Designing a minibinder against a Paracoccus yeei prophage protein

The surface this binder covers is a mostly helical face of a prophage protein from Paracoccus yeei. It has a nonpolar patch of alanine, leucine and isoleucine side chains, bordered by polar and charged groups and a short loop. The binder, an 88-residue minibinder, lays its second and third helices across it.

Target sequence: MTLAEYVDNQQVVAMNLKSIISALHDLMMARIAPDAQEELISIALDMAITLNRGLDSVSLPEGGDA

Starting binder sequence: NEYKEKVVAEMAAYKNSLVEKVKEIGAKMKSERGKRRASYAIRALNDMGKIFERAIASTSDDISDEDLDIILDIFMNVVLDMFNDFLQ

A model of the two together, with the target as the first chain:
Amino acid sequence: MTLAEYVDNQQVVAMNLKSIISALHDLMMARIAPDAQEELISIALDMAITLNRGLDSVSLPEGGDA
Amino acid sequence: NEYKEKVVAEMAAYKNSLVEKVKEIGAKMKSERGKRRASYAIRALNDMGKIFERAIASTSDDISDEDLDIILDIFMNVVLDMFNDFLQ
Repeated sequence: MTLAEYVDNQQVVAMNLKSIISALHDLMMARIAPDAQEELISIALDMAITLNRGLDSVSLPEGGDA
Repeated sequence: NEYKEKVVAEMAAYKNSLVEKVKEIGAKMKSERGKRRASYAIRALNDMGKIFERAIASTSDDISDEDLDIILDIFMNVVLDMFNDFLQ
């Protein structure tokens, strides 16, 4: 996997996380769909964990994950 | 809930219309950066469609049609914003 491909994968996660937070904010302001809010925050947490883990692995250019 | 199914279908149709516009614009891009931006915009749009399907599936079967309409409007604004970010 190239560095550019790796960065793109993290870009997609970051874009989705931003969009989920926007949707969650709008649902909260509308005071509707508490079960959907719970689902969205769970997905957002998973994406934040994935992004953090992914960025951590970029600090290993020697292929420390091999 | 029959209205949930209608909302899910409308969400998919709207998101797919934006995906098609990204494909059309991406097909005309000459730079590697532009092609990559189109590719990951399509991935992000498709992911958001799946995420909102899960969100609607998580709601009570007693959810009102009015609340489902609000969710649809929120989704449409979110994916439109993702598309506009791609255009920039």

All structures and binding effects described here come from computation, not measurement. Each variant makes one replacement in the parent, meaning the best design so far, and is compared with it.

What happens with Ala55→Gln, in the binder's second helix, where the alanine rests against target Ala36 and Leu40? Predicted affinity is lower, and the starting design remains the parent. The glutamine touches target Ala33, Asp35 and Ala36 and hydrogen bonds to the backbone of the latter two, but it leaves Leu40, and the binder shifts on the target. A long polar side chain probably cannot fit this nonpolar spot without disturbing the packing around it.

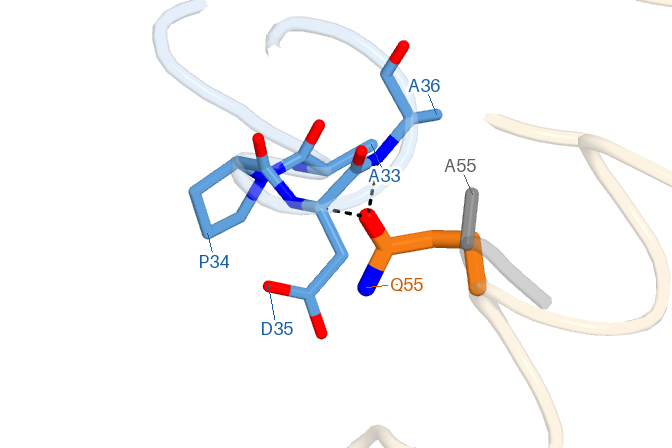
Ala55→Gln near target Ala33, Pro34, Asp35 and Ala36, with the parent overlaid on the new pose, the old side chain gray, the new one orange and target residues blue. Throughout, dashed lines are the polar contacts of just the one model drawn; only those that persist from model to model count as bonds in the text.

How does Ala44→His fare, given that this second-helix alanine only grazes target Val12, Met15 and Asn16? The replacement is computed to be unfavorable. The histidine hydrogen bonds to target Asn16, Ser19 and the backbone of Met15, while contacts rearrange elsewhere, with binder Ala55 losing target Leu40. Accommodating a rigid polar ring may cost more than its hydrogen bonds return.

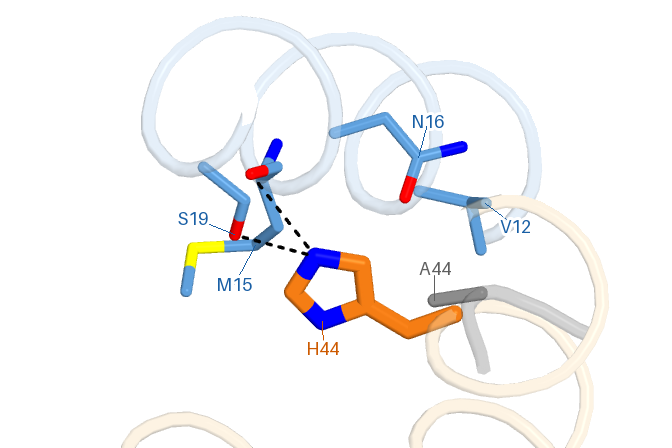
Ala44→His, shown with target Val12, Met15, Asn16 and Ser19.

What about Ala44→Thr at the same lightly touching position? Predicted affinity is about the same, so the alanine stays. The threonine sits against target Val12, Met15 and Asn16, but closer contact here appears to be worth little.

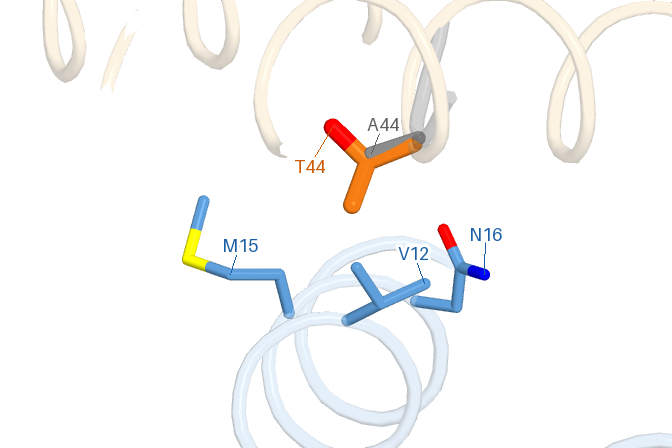
Ala44→Thr beside target Val12, Met15 and Asn16.

Binder Arg43, next door, hydrogen bonds to target Asn9 and lies against Val12. What does Arg43→Ser do? The modelled interaction gets weaker. Serine still touches target Val12 but makes no bond to Asn9, and binder Tyr40 and Asp81 lose their contacts with target Asp8 and Lys18, respectively. Arginine's long reach probably matters for delivering a hydrogen bond donor to the asparagine.

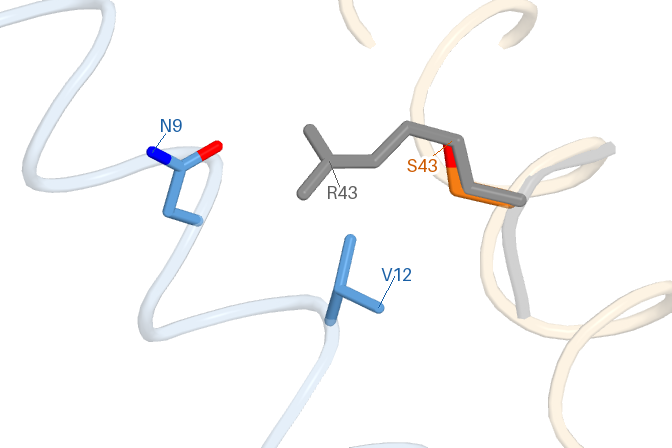
Arg43→Ser with target Asn9 and Val12.

Does Ser58→Arg change anything, where the second-helix serine hydrogen bonds to the backbone of target Asp35 and Ala36? It is computed to be neutral and is not carried forward. The arginine leans on target Asp35 and Glu39 and forms a salt bridge with the latter. One set of polar contacts seems to have been traded for another of similar value.

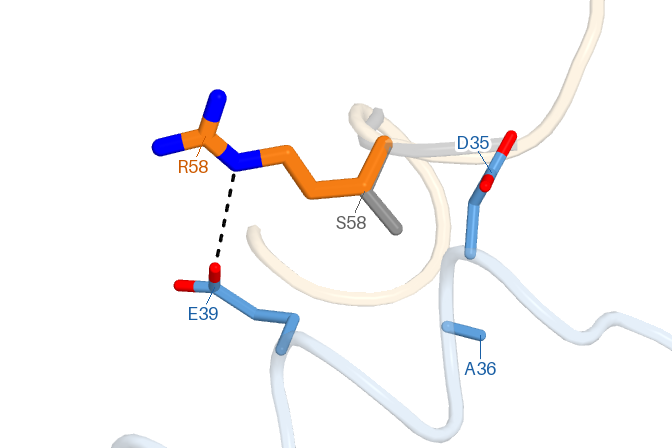
Ser58→Arg near target Asp35, Ala36 and Glu39.

In the binder's third helix, Asp81 forms a salt bridge with target Lys18. What follows from Asp81→Glu? There is no clear predicted gain or loss, and the parent stands. The glutamate makes no lasting contact with the target, which suggests that this salt bridge contributes little, perhaps because binder Asp85 also pairs with the same lysine.

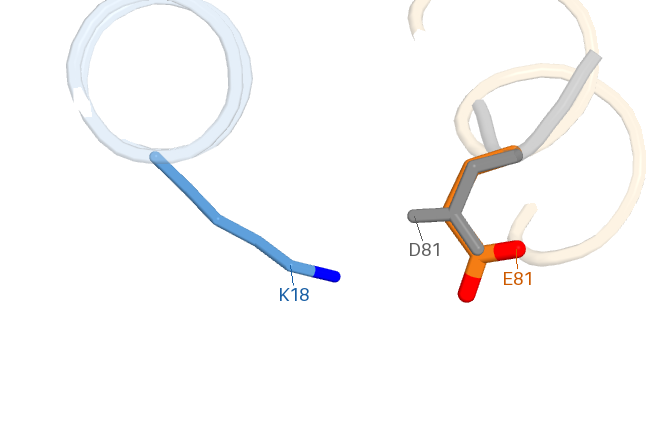
Asp81→Glu and target Lys18.

What does Ala55→Val do to the spot where the binder's alanine meets target Ala36 and Leu40? It brings a predicted gain, and this variant becomes the parent. Valine keeps both partners. Nearby, binder Phe75 now meets target Ala23 and Leu40, while binder Phe52 leaves Ala23 and binder Ser58 loses its hydrogen bonds to the target backbone. A compact nonpolar branch probably fills this space better than alanine does, without the length and polarity of glutamine.

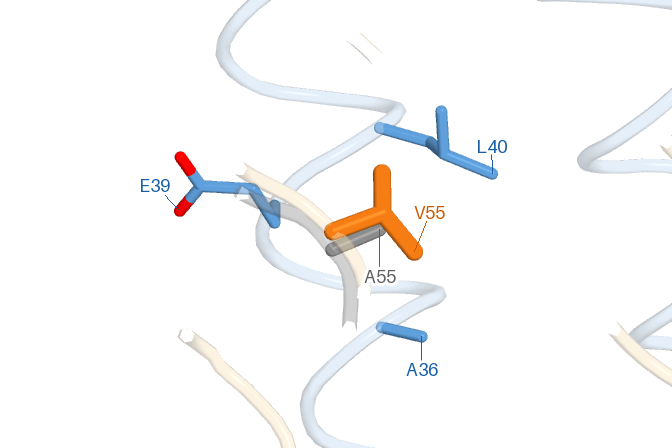
Ala55→Val among target Ala36, Glu39 and Leu40.

In the new parent, binder Ala44 rests on target Met15. How does Ala44→Leu compare? The modelled interaction is about as strong as before, so alanine is retained. Leucine adds a contact with target Val12, but binder Met48 loses target Asn16 and Ser19, and binder Val78 also loses Ser19. The added packing may simply be offset by what is lost nearby.

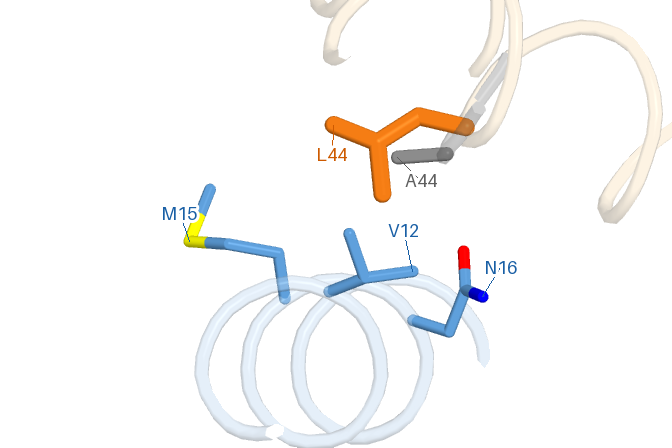
Ala44→Leu with target Val12, Met15 and Asn16.

What is the effect of Met48→Arg, where the second-helix methionine lies across target Asn16, Ser19 and Ile20? Predicted affinity is far lower. The arginine hydrogen bonds to target Asn16, Ser19 and the Met15 backbone but gives up Ile20, and binder Tyr40, Arg43 and Val78 each lose a contact. The likely cause is a charge placed in the middle of the interface with no acidic partner, where methionine supplied nonpolar packing.

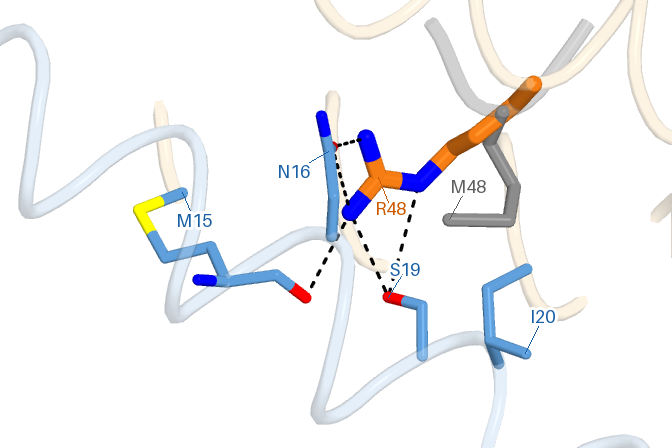
Met48→Arg beside target Met15, Asn16, Ser19 and Ile20.

Binder Ala9 sits in the first helix and has no regular contact with the target. Does Ala9→Lys matter? Predicted affinity hardly moves, and the replacement is not kept. The lysine finds no target partner either, as expected for a position away from the interface.

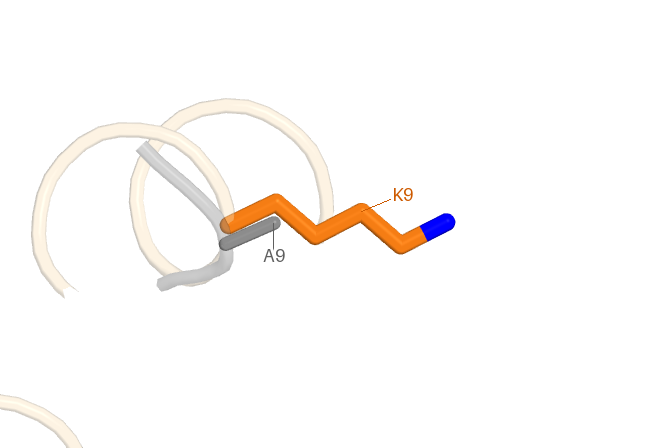
Ala9→Lys, with no target residue close enough to be drawn.

What comes of Asp85→Glu, where the third-helix aspartate pairs with target Lys18? The computed effect is neutral, leaving the parent as it is. Glutamate preserves the salt bridge, so the flexible lysine apparently accepts an acid of either length.

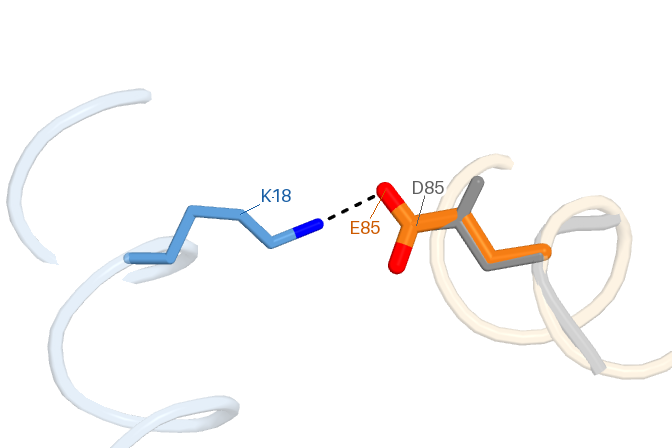
Asp85→Glu and target Lys18.

Binder Phe75, also in the third helix, presses against target Ala23 and Leu40. How does Phe75→Tyr turn out? The result is a predicted loss. The tyrosine holds no stable contact with the target, although binder Phe52 returns to target Ala23 and binder Asp81 pairs with target Lys18. The added hydroxyl probably suits this nonpolar patch poorly, since burying it would mean shedding water without a substitute hydrogen bond.

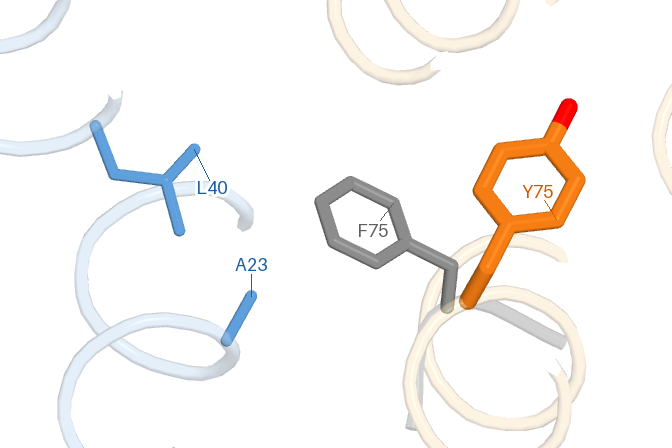
Phe75→Tyr near target Ala23 and Leu40.

What happens with Asp47→Tyr, where the second-helix aspartate hydrogen bonds to target Asn16? The modelled interaction weakens. The ring lies against target Asn16 and Met47, but the hydrogen bond is gone, and binder Met48 loses touch with Asn16. A short polar partner seems to serve this asparagine better than a broad aromatic surface.

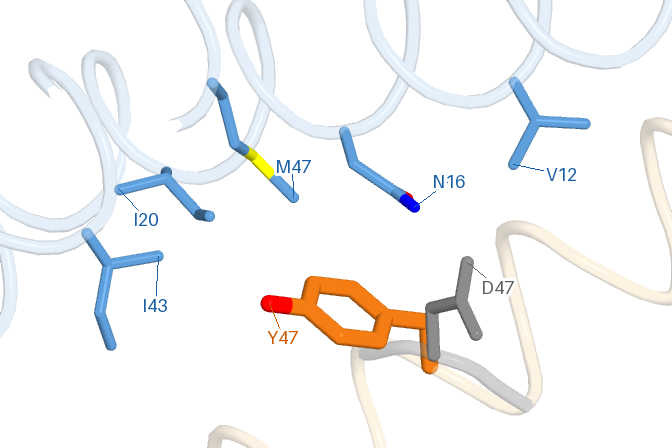
Asp47→Tyr with target Val12, Asn16, Ile20, Ile43 and Met47.

And Arg43→Tyr, replacing the binder arginine that bonds to target Asn9 and touches Val12? This is computed to be unfavorable. The tyrosine only brushes target Val12, and binder Tyr40 comes away from target Gln11 and Met15. Both a small and a large replacement have now lost the bond to target Asn9, which supports the inference that arginine's combination of reach and hydrogen bonding counts here.

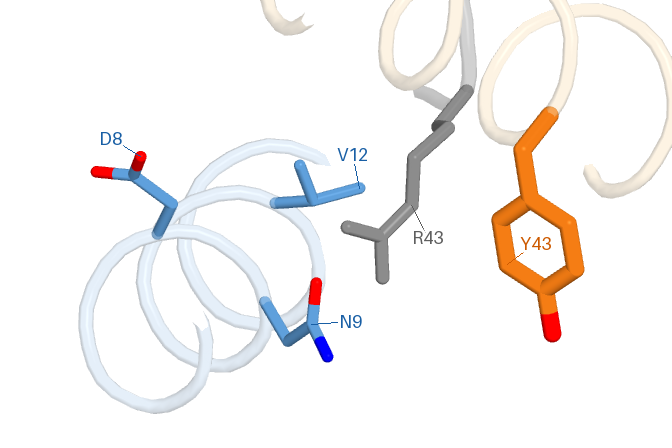
Arg43→Tyr beside target Asp8, Asn9 and Val12.

Binder Val78, in the third helix, touches target Ser19 and Ala23. What does Val78→Lys bring? Predicted affinity is higher, and the variant takes over as parent. The lysine keeps contact with target Ala23, hydrogen bonds to Ser22 and forms a salt bridge with Asp26. Binder Met82 also settles against target Met15 and Asn16, while binder Met48 leaves Asn16. Lysine probably suits this border because its carbon chain can still pack while its charged tip reaches an acid, a partner that the arginine at binder position 48 lacks.

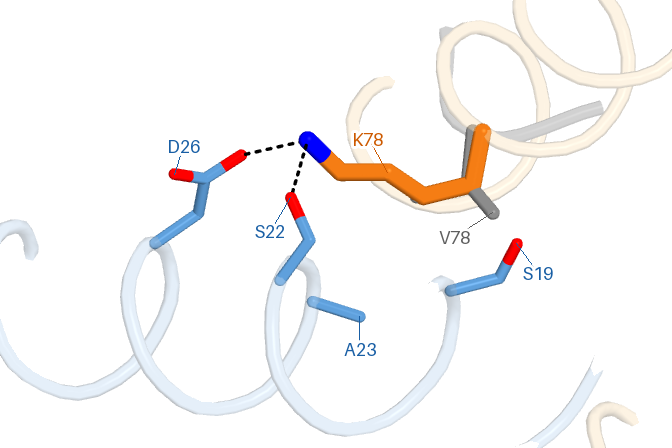
Val78→Lys with target Ser19, Ser22, Ala23 and Asp26.

What about Met82→Arg, one turn along the binder helix, where the methionine now lies on target Met15 and Asn16? It gives a predicted loss, so the methionine stays. The arginine touches target Met15 and hydrogen bonds to its backbone, but binder Ala44 loses Met15 and binder Asp85 loses its salt bridge with target Lys18. The new positive charge has no acidic partner on the target and may disturb that nearby pair.

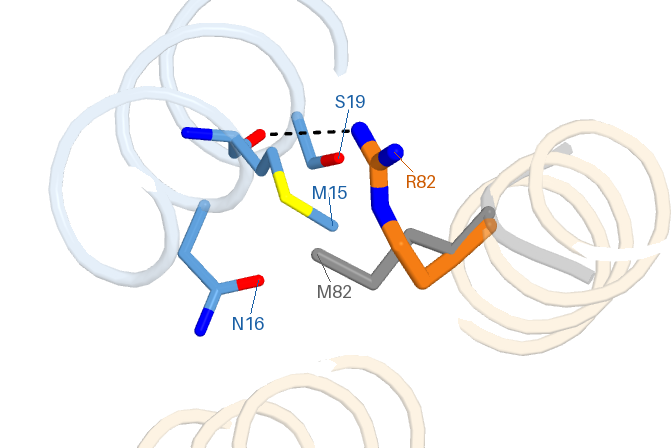
Met82→Arg near target Met15, Asn16 and Ser19.

The best design overall is Ala55→Val + Val78→Lys. It shows a large predicted gain over the start, and its interface is modelled with confidence.

Final binder sequence: NEYKEKVVAEMAAYKNSLVEKVKEIGAKMKSERGKRRASYAIRALNDMGKIFERVIASTSDDISDEDLDIILDIFMNKVLDMFNDFLQ

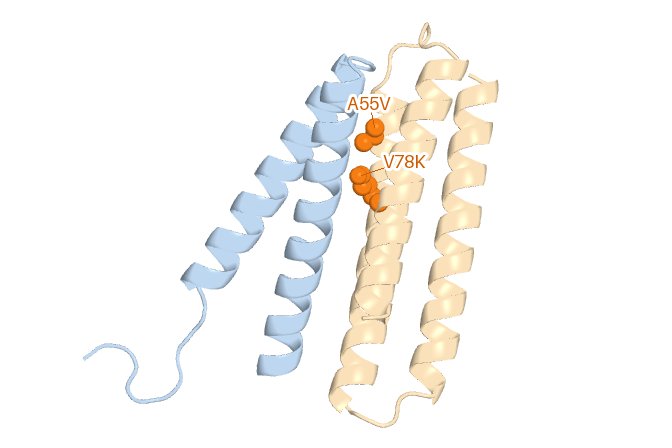
The whole final complex, with the target pale blue, the binder pale orange and the side chains of binder Val55 and Lys78 as orange spheres.

So what does this target want from a binder? The predictions favor nonpolar side chains over the patch formed by target Ile20, Ala23, Ala36 and Leu40: methionine at binder position 48, a compact valine at 55 and phenylalanine at 75. Binder Ile51, Ile70, Ile71 and Ile74 extend that packing, Tyr40 covers target Gln11 and Met15, and binder Arg36 and Arg54 pair with target Asp8 and Glu39, though no variant tests these positions.

Around the patch, the predictions favor polar side chains that reach a specific partner: binder Arg43 for target Asn9, binder Asp47 for target Asn16, and binder Lys78 for target Ser22 and Asp26. Methionine is preferred to arginine at binder position 82. There is more freedom at binder position 44, which accepts alanine, threonine or leucine, at 58, which accepts serine or arginine, and at 81 and 85, which take either acid.

The predictions argue against arginine at binder position 48 above all, and also against glutamine at 55, tyrosine at 75, histidine at 44 and giving up the hydrogen bonds at 43 and 47. Several variants add hydrogen bonds and still lose predicted affinity, so a new polar contact looks most promising where it leaves the nonpolar packing intact.